# Fitting a minibinder to restriction endonuclease subunit S

A tryptophan on a target helix, touched by both helices of the starting binder, is the landmark of this site on restriction endonuclease subunit S from Enterobacterales. The binder, 84 residues long, also pairs one of its strands with the target's N-terminal stretch.

Target sequence: MSWPMVKLGDVLSIIRGITFKPNDQVEPLSEGSTIVMRTKNVQRSGLDISDLIAVPNSFIKRDEQYLRPEDMLISSANSWDLVGKISFIEKLPANSTAGGFISIIRAKKEKVIPKYLYYWLPLEHT

Starting binder: MEELFRLLREKQPEFAKKAREAYKNSPGKKTIILELEVPVLTSPKSGKIKIRKYKVEIDKYEAKQLIPILVLIVPVILAFASAQ

Predicted starting complex, target first:
């Protein structure tokens, strides 16, 4: 066989969101807090920032769990449904992370040109 | 670029089928390996497209949403891999 092998971990980082309880929430944009993107914020048209929650910064255990521009968020709330929601992050309202039902997909820039995903994802969902 | 995206959309049912089969055939394994035939942009200038064959390996513990990743994200990455 002459099929070249691509290990997904060589081109993408896949990062699990944080664990928290409803009682851990604090006022969004308050001092020492980080916004938590939930399933409701992950829309096909991009992040919906109309209803936000936050947690204290101590809930982010790994630096890679902070969201960055050009990250993609995938909701894991659904089963094997192809129509699951993916949002490409252009910008963030403040320091942000993802909740436990969200996976963060981050391109390793030396191996991936993120702008093609930016143009592709909206077209695919409409 | 529009033709490449059109071809990628046409192959999504095939990608989805292969992703589901690879997951189903991997009980107890740490990784999934699937074989994809992907339309690839071989020359950005001319817009030439060829079908290229890839084996894709993904860690099961890193991806709860294997289908969206393998159908929507990975094929686009592969399609533009040689344009760089």
């Amino acid at each position: 066989m002459s099929w070249p092998m691509v290990k997904l971990g060589d081109v993408l980082s896949i990062i699990r969101g944080i664990t928290f309880k409803p009682n851990d929430q604090v006022e969004p944009l308050s001092e020492g807090s980080t916004i938590v993107m939930r399933t409701k914020n992950v829309q096909r048209s991009g992040l919906d920032i109309s209803d936000l929650i936050a947690v204290p910064n101590s809930f982010i255990k790994r630096d890679e769990q902070y969201l960055r521009p050009e990250d993609m968020l995938i909701s894991s709330a659904n089963s094997w449904d192809l129509v699951g929601k993916i949002s490409f992050i252009e910008k963030l309202p403040a320091n942000s992370t993802a909740g436990g039902f969200i996976s963060i997909i981050r391109a390793k820039k030396e191996k991936v040109i993120p702008k093609y995903l930016y143009y592709w994802l909206p077209l695919e969902h409409t | 670029m529009e033709e490449l995206f059109r071809l990628l959309r046409e192959k999504q049912p095939e990608f989805a089928k292969k992703a589901r089969e690879a997951y189903k055939n991997s009980p107890g394994k740490k990784t999934i390996i699937l074989e994809l035939e992907v339309p690839v942009l071989t020359s950005p200038k001319s817009g030439k497209i060829k079908i290229r064959k890839y084996k894709v390996e993904i860690d099961k513990y890193e991806a709860k949403q294997l289908i969206p990743i393998l159908v929507l994200i990975v094929p686009v990455i592969l399609a533009f891999a040689s344009a760089q």

Every structure and outcome here is computed, and none is measured. Each trial makes one or more swaps in the current lead, the best binder so far.

## Trial 1: L8M

Binder L8, in the first helix, rests on that tryptophan, target W120. Is the L8M variant a stronger or weaker binder than the start? Weaker, by prediction. Methionine still meets W120, but contacts with target S76 and L8 disappear elsewhere, for no evident reason.

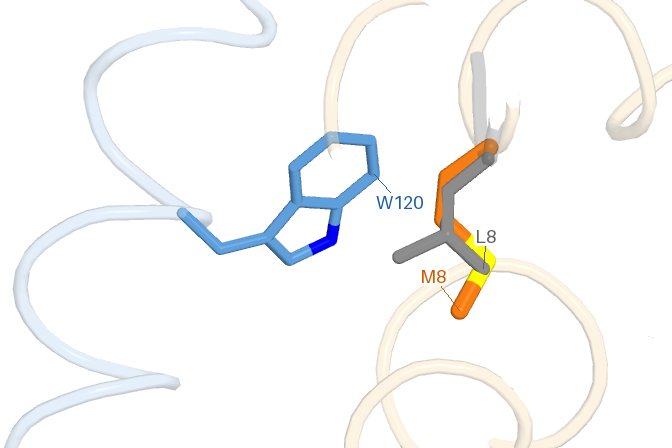
L8M beside target W120, with the old side chain gray, the new one orange and the target blue. Dashes in these pictures mark polar contacts in a single prediction; the description keeps to bonds found in a majority of the models.

## Trial 2: Q12L, Y54F, A63V and I69E

Binder Q12 hydrogen-bonds to target E124, Y54 touches target P4 and V6, A63 grazes target I14, and I69 meets target I74 and I105. Should this combination be considered a gain-of-binding variant? Yes, it gains predicted binding and becomes the current lead.

Binder L12 now meets target W120, F54 keeps only P4, and V63 settles against I14. E69 lies against target I74, S76 and I86 and hydrogen-bonds to the G84 backbone. Added nonpolar contact and a polar anchor may both help, but no swap can be credited alone.

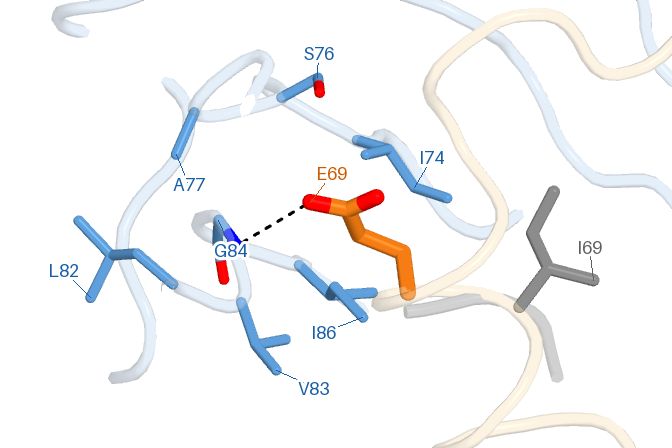
I69E among target I74, S76, G84 and I86.

## Trial 3: Q65E

Binder Q65, in a loop, hydrogen-bonds through its backbone to target S76. Were the binder to carry Q65E, how would it fare? Likely better than the current lead, and the swap is kept. E65 forms a salt bridge with target R16 and touches N78, while binder V63 gains a backbone hydrogen bond to R16. Pairing opposite charges probably steadies the loop.

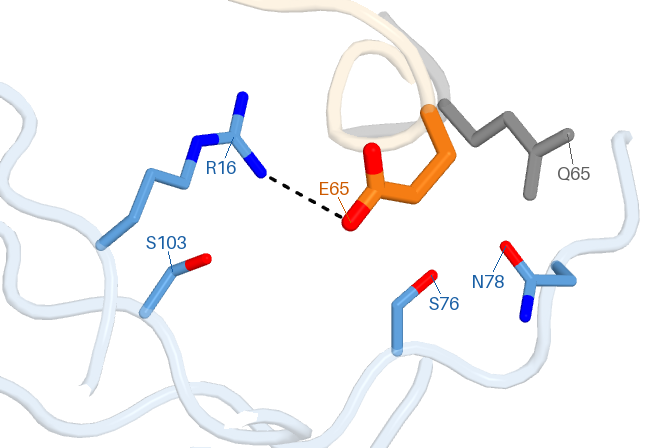
Q65E with target R16, S76 and N78.

## Trial 4: F5L, E35D, K55T and V63R

Binder F5 touches target Y119, W120 and L123; E35 and K55 share target W3; V63 contacts target I14 and R16. Does this variant bind less well than the current lead? Yes, far less well in the prediction. L5 loses L123, and T55 loses W3 while preserving strand pairing. R63 bonds to the I14 backbone but brings positive charge near R16. Repulsion and reduced packing may share the blame.

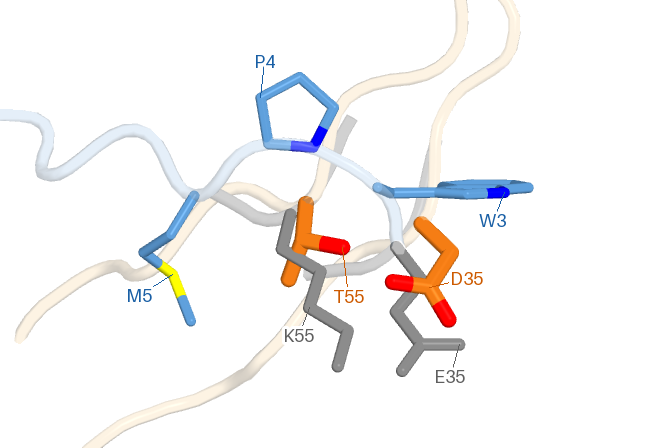
K55T and E35D beside target W3, P4 and M5.

## Trial 5: L70A

Binder L70, in the second helix, only brushes target L8, L12, I14 and I105. Is the L70A variant stronger or weaker than the current lead? Its predicted binding is much weaker. The binder shifts, and A70 meets target I74. Leucine's bulk may hold the helix in position despite its faint contacts.

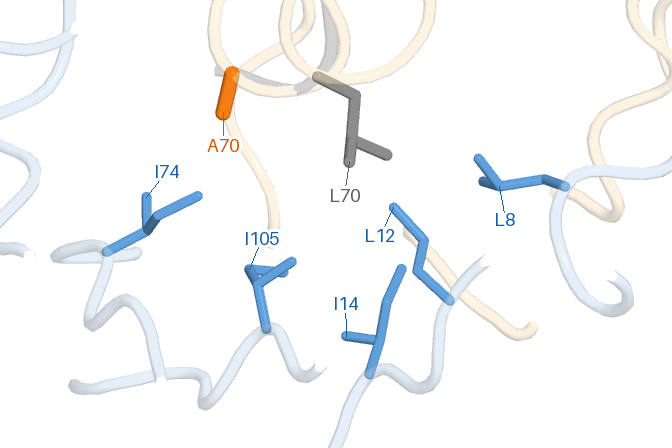
L70A with target L8, L12, I14, I74 and I105.

## Trial 6: E35Q, K55A, V76F and L78A

Binder E35 and K55 touch target W3, V76 meets target Y116, L117 and W120, and L78 rests on target V6. Should this count as a gain-of-binding variant? No, it loses predicted binding heavily. Q35 keeps W3, but A55 loses it, F76 loses Y116, and A78 has no steady partner. These packing losses plausibly add up.

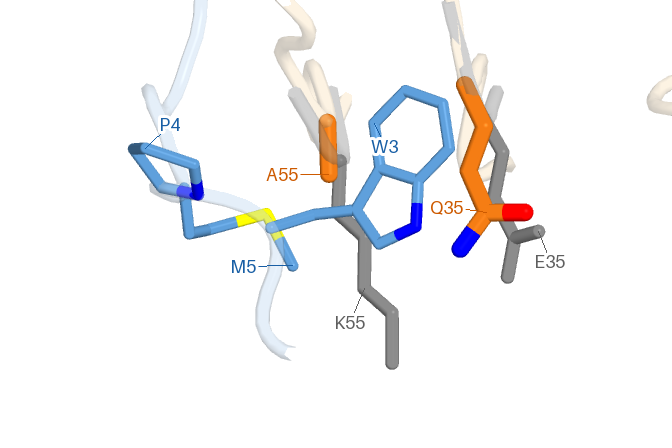
K55A and E35Q beside target W3, P4 and M5.

## Trial 7: V74A

Binder V74 skims target L8 and L12. With V74A, how would the binder fare? Likely far worse than the current lead. Alanine only grazes target L8, and binder V63 loses its bond to target R16. Valine may support the helix, though its light contacts hardly explain so large a drop.

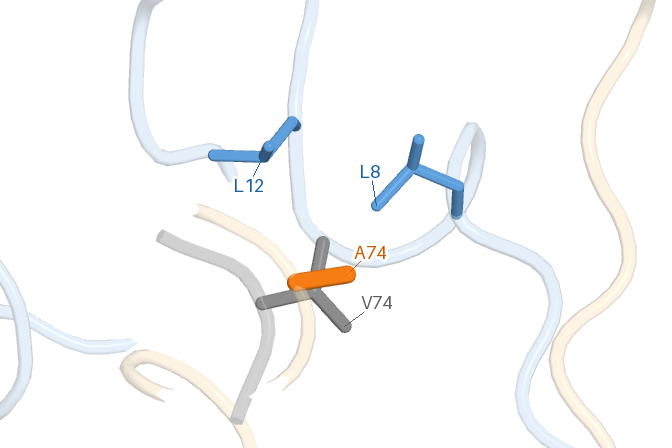
V74A near target L8 and L12.

## Trial 8: V76A

Binder V76 sits against target Y116, L117 and W120. Does V76A bind less well than the current lead? Yes, less well, as modelled. Only the W120 contact survives. Phenylalanine also lacks the Y116 contact, suggesting that valine's size suits this nonpolar patch.

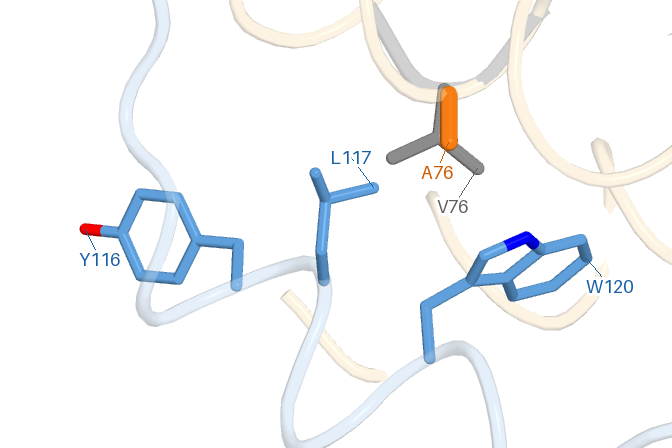
V76A against target Y116, L117 and W120.

## Trial 9: I73Y

Binder I73 touches target M72 and I86. Is I73Y a stronger or weaker binder than the current lead? Much weaker, by prediction. Tyrosine additionally reaches target L117 and L121, but binder E65 loses its salt bridge to target R16. Accommodating the ring may disturb the nearby loop, so more contact need not mean a better fit.

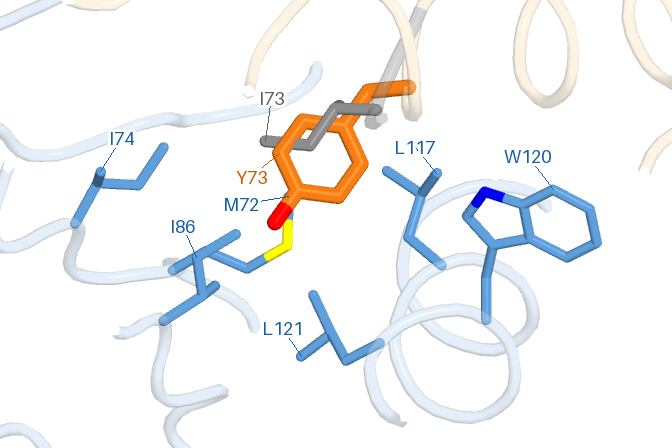
I73Y among target M72, I86, L117 and L121.

## Trial 10: R9Q

Binder R9 forms a salt bridge with target E124. Should R9Q be considered a gain-of-binding variant? No, computed binding falls sharply. Glutamine touches target W120 and bonds to the E124 backbone, but this salt bridge and the one to target R16 both vanish. The positive charge probably matters.

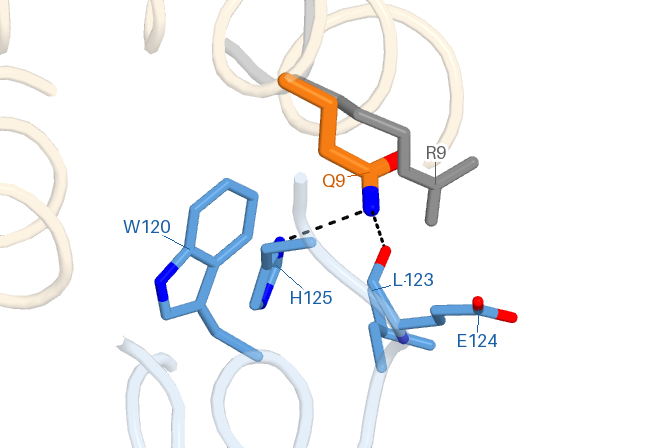
R9Q with target W120, L123 and E124.

## Trial 11: L66I

Binder L66 lies against target I74 and S103. Were the binder to carry L66I, how would it fare? Likely worse than the current lead. Isoleucine keeps both partners, but binder V63 loses target I14 and R16. Branching closer to the backbone may nudge the adjoining loop.

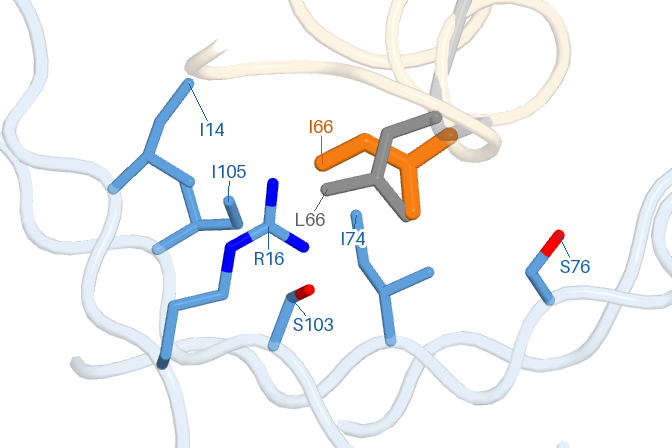
L66I near target I14, R16, I74 and S103.

## Trial 12: L12R, E35Y, E69L and L78W

Binder L12, E35 and L78 touch target W120, W3 and V6 respectively, while E69 bonds to target G84. Does this variant bind less well than the current lead? Yes, far less well, as computed. The binder shifts: R12 bonds to the backbone of target L123 and E124, Y35 keeps W3, and W78 moves to target Y116. L69 meets target I74 and I105, without the G84 bond. Losing that anchor may contribute, though the swaps cannot be separated.

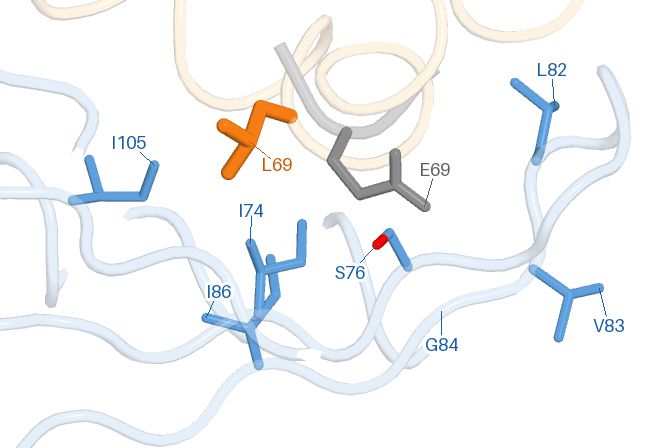
E69L among target I74, S76, G84 and I105.

## Trial 13: A16M

Binder A16, in the first helix, has no consistent target partner. Is A16M a stronger or weaker binder than the current lead? Stronger, by prediction, and it is carried forward. Methionine reaches target W80, as does binder A19, and binder E69 gains a hydrogen bond to target S76. The longer, flexible side chain probably fills a gap beside the tryptophan ring.

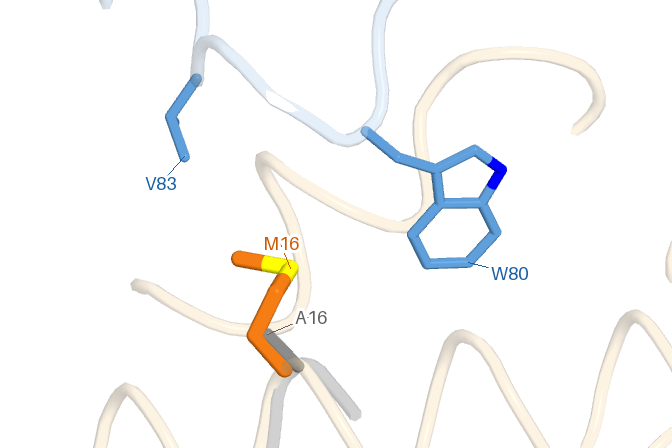
A16M beside target W80 and V83.

## Trial 14: E69Q

Binder E69 hydrogen-bonds to target S76 and the G84 backbone. Should E69Q count as a gain-of-binding variant? No, the predicted loss is large. Glutamine still touches target I74 and I86 but trades both bonds for one to the target S75 backbone. With isoleucine and leucine also lacking those bonds, the site appears to favor a carboxylate.

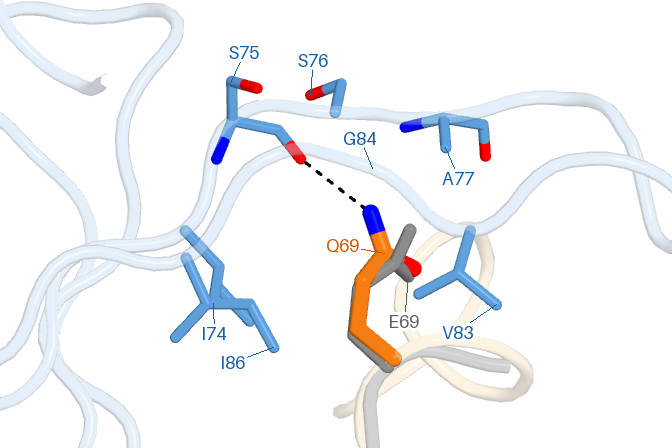
E69Q with target S75, S76, G84 and I86.

## Trial 15: P68L

Binder P68 rests on target W80. How would a binder carrying P68L fare? Likely far worse than the current lead. Leucine still touches W80, but binder M16 no longer does. Compact, rigid proline may shape the start of the helix and leave room for methionine.

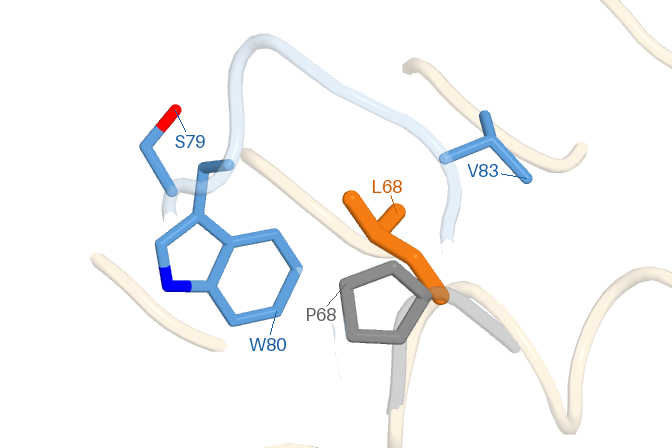
P68L beside target S79, W80 and V83.

## Trial 16: L66E

Binder L66 now touches target S103. Does L66E bind less well than the current lead? Yes, far less well in the prediction. Glutamate gains a salt bridge to target R16 and a hydrogen bond to S103, yet binder V63 loses its R16 bond, as with isoleucine. Leucine's shape may preserve that loop arrangement.

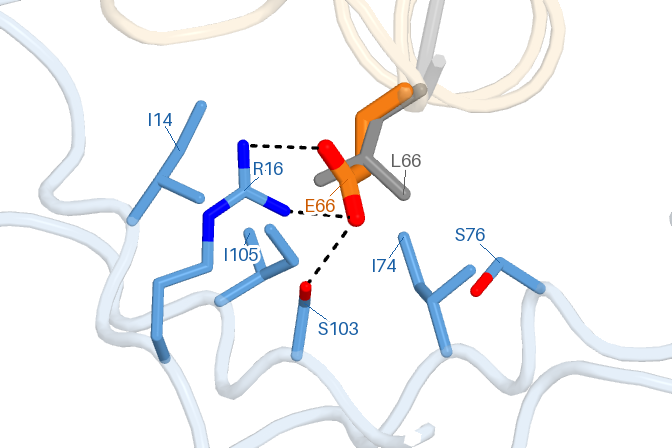
L66E near target R16, I74 and S103.

## Trial 17: R9Y, L12Y, K53F and E62I

Binder R9 pairs with target E124, L12 touches target W120 and E124, K53 meets target W3, and E62's backbone bonds to target R16. Is this variant stronger or weaker than the current lead? Its expected binding is much weaker. F53 keeps W3, but Y9 only grazes target W120 and H125, Y12 moves to target V83, and I62 merely brushes target I14. Lost polar links probably contribute, with no single swap isolated.

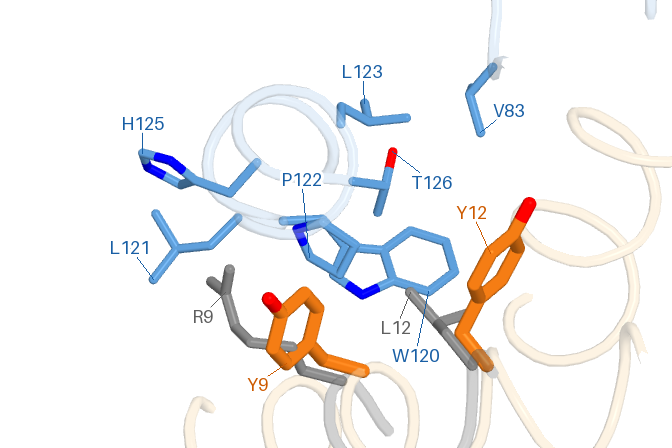
R9Y and L12Y with target V83, W120, L123 and H125.

## What does this target want from a binder?

The best design comes from trial 13 and carries Q12L, A16M, Y54F, A63V, Q65E and I69E. It is predicted to bind far better than the start, with a confidently modelled interface.

Final binder: MEELFRLLREKLPEFMKKAREAYKNSPGKKTIILELEVPVLTSPKSGKIKIRKFKVEIDKYEVKELIPELVLIVPVILAFASAQ

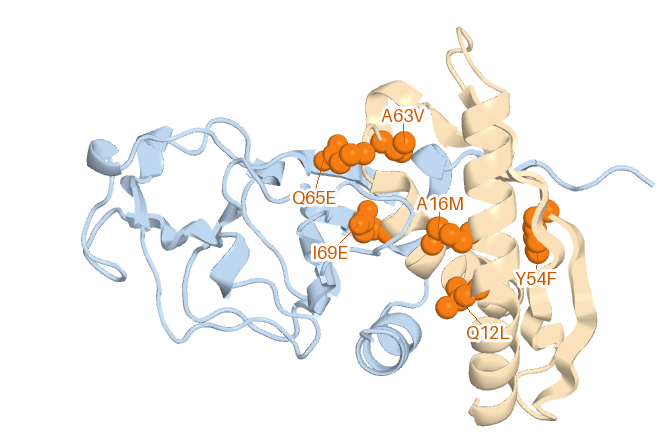
The final complex, with the target pale blue, the binder pale orange and the changed side chains as orange spheres.

The predictions favor nonpolar cover for the target's tryptophans: binder F5, L8, L12, L72 and V76 around W120, and M16 and P68 against W80. They favor medium-sized aliphatic side chains along the second helix, including L66, I73 and the lightly touching L70 and V74. Binder K55 and E57 supply backbone strand pairing.

The favored charges are precisely placed: arginine at binder position 9 facing target E124, glutamate at 65 facing target R16, and glutamate at 69 bonding to target S76 and G84. The predictions argue against trimming the second helix to alanine, enlarging positions 68 or 73, adding glutamate at 66 and, less certainly, placing positive charge beside target R16.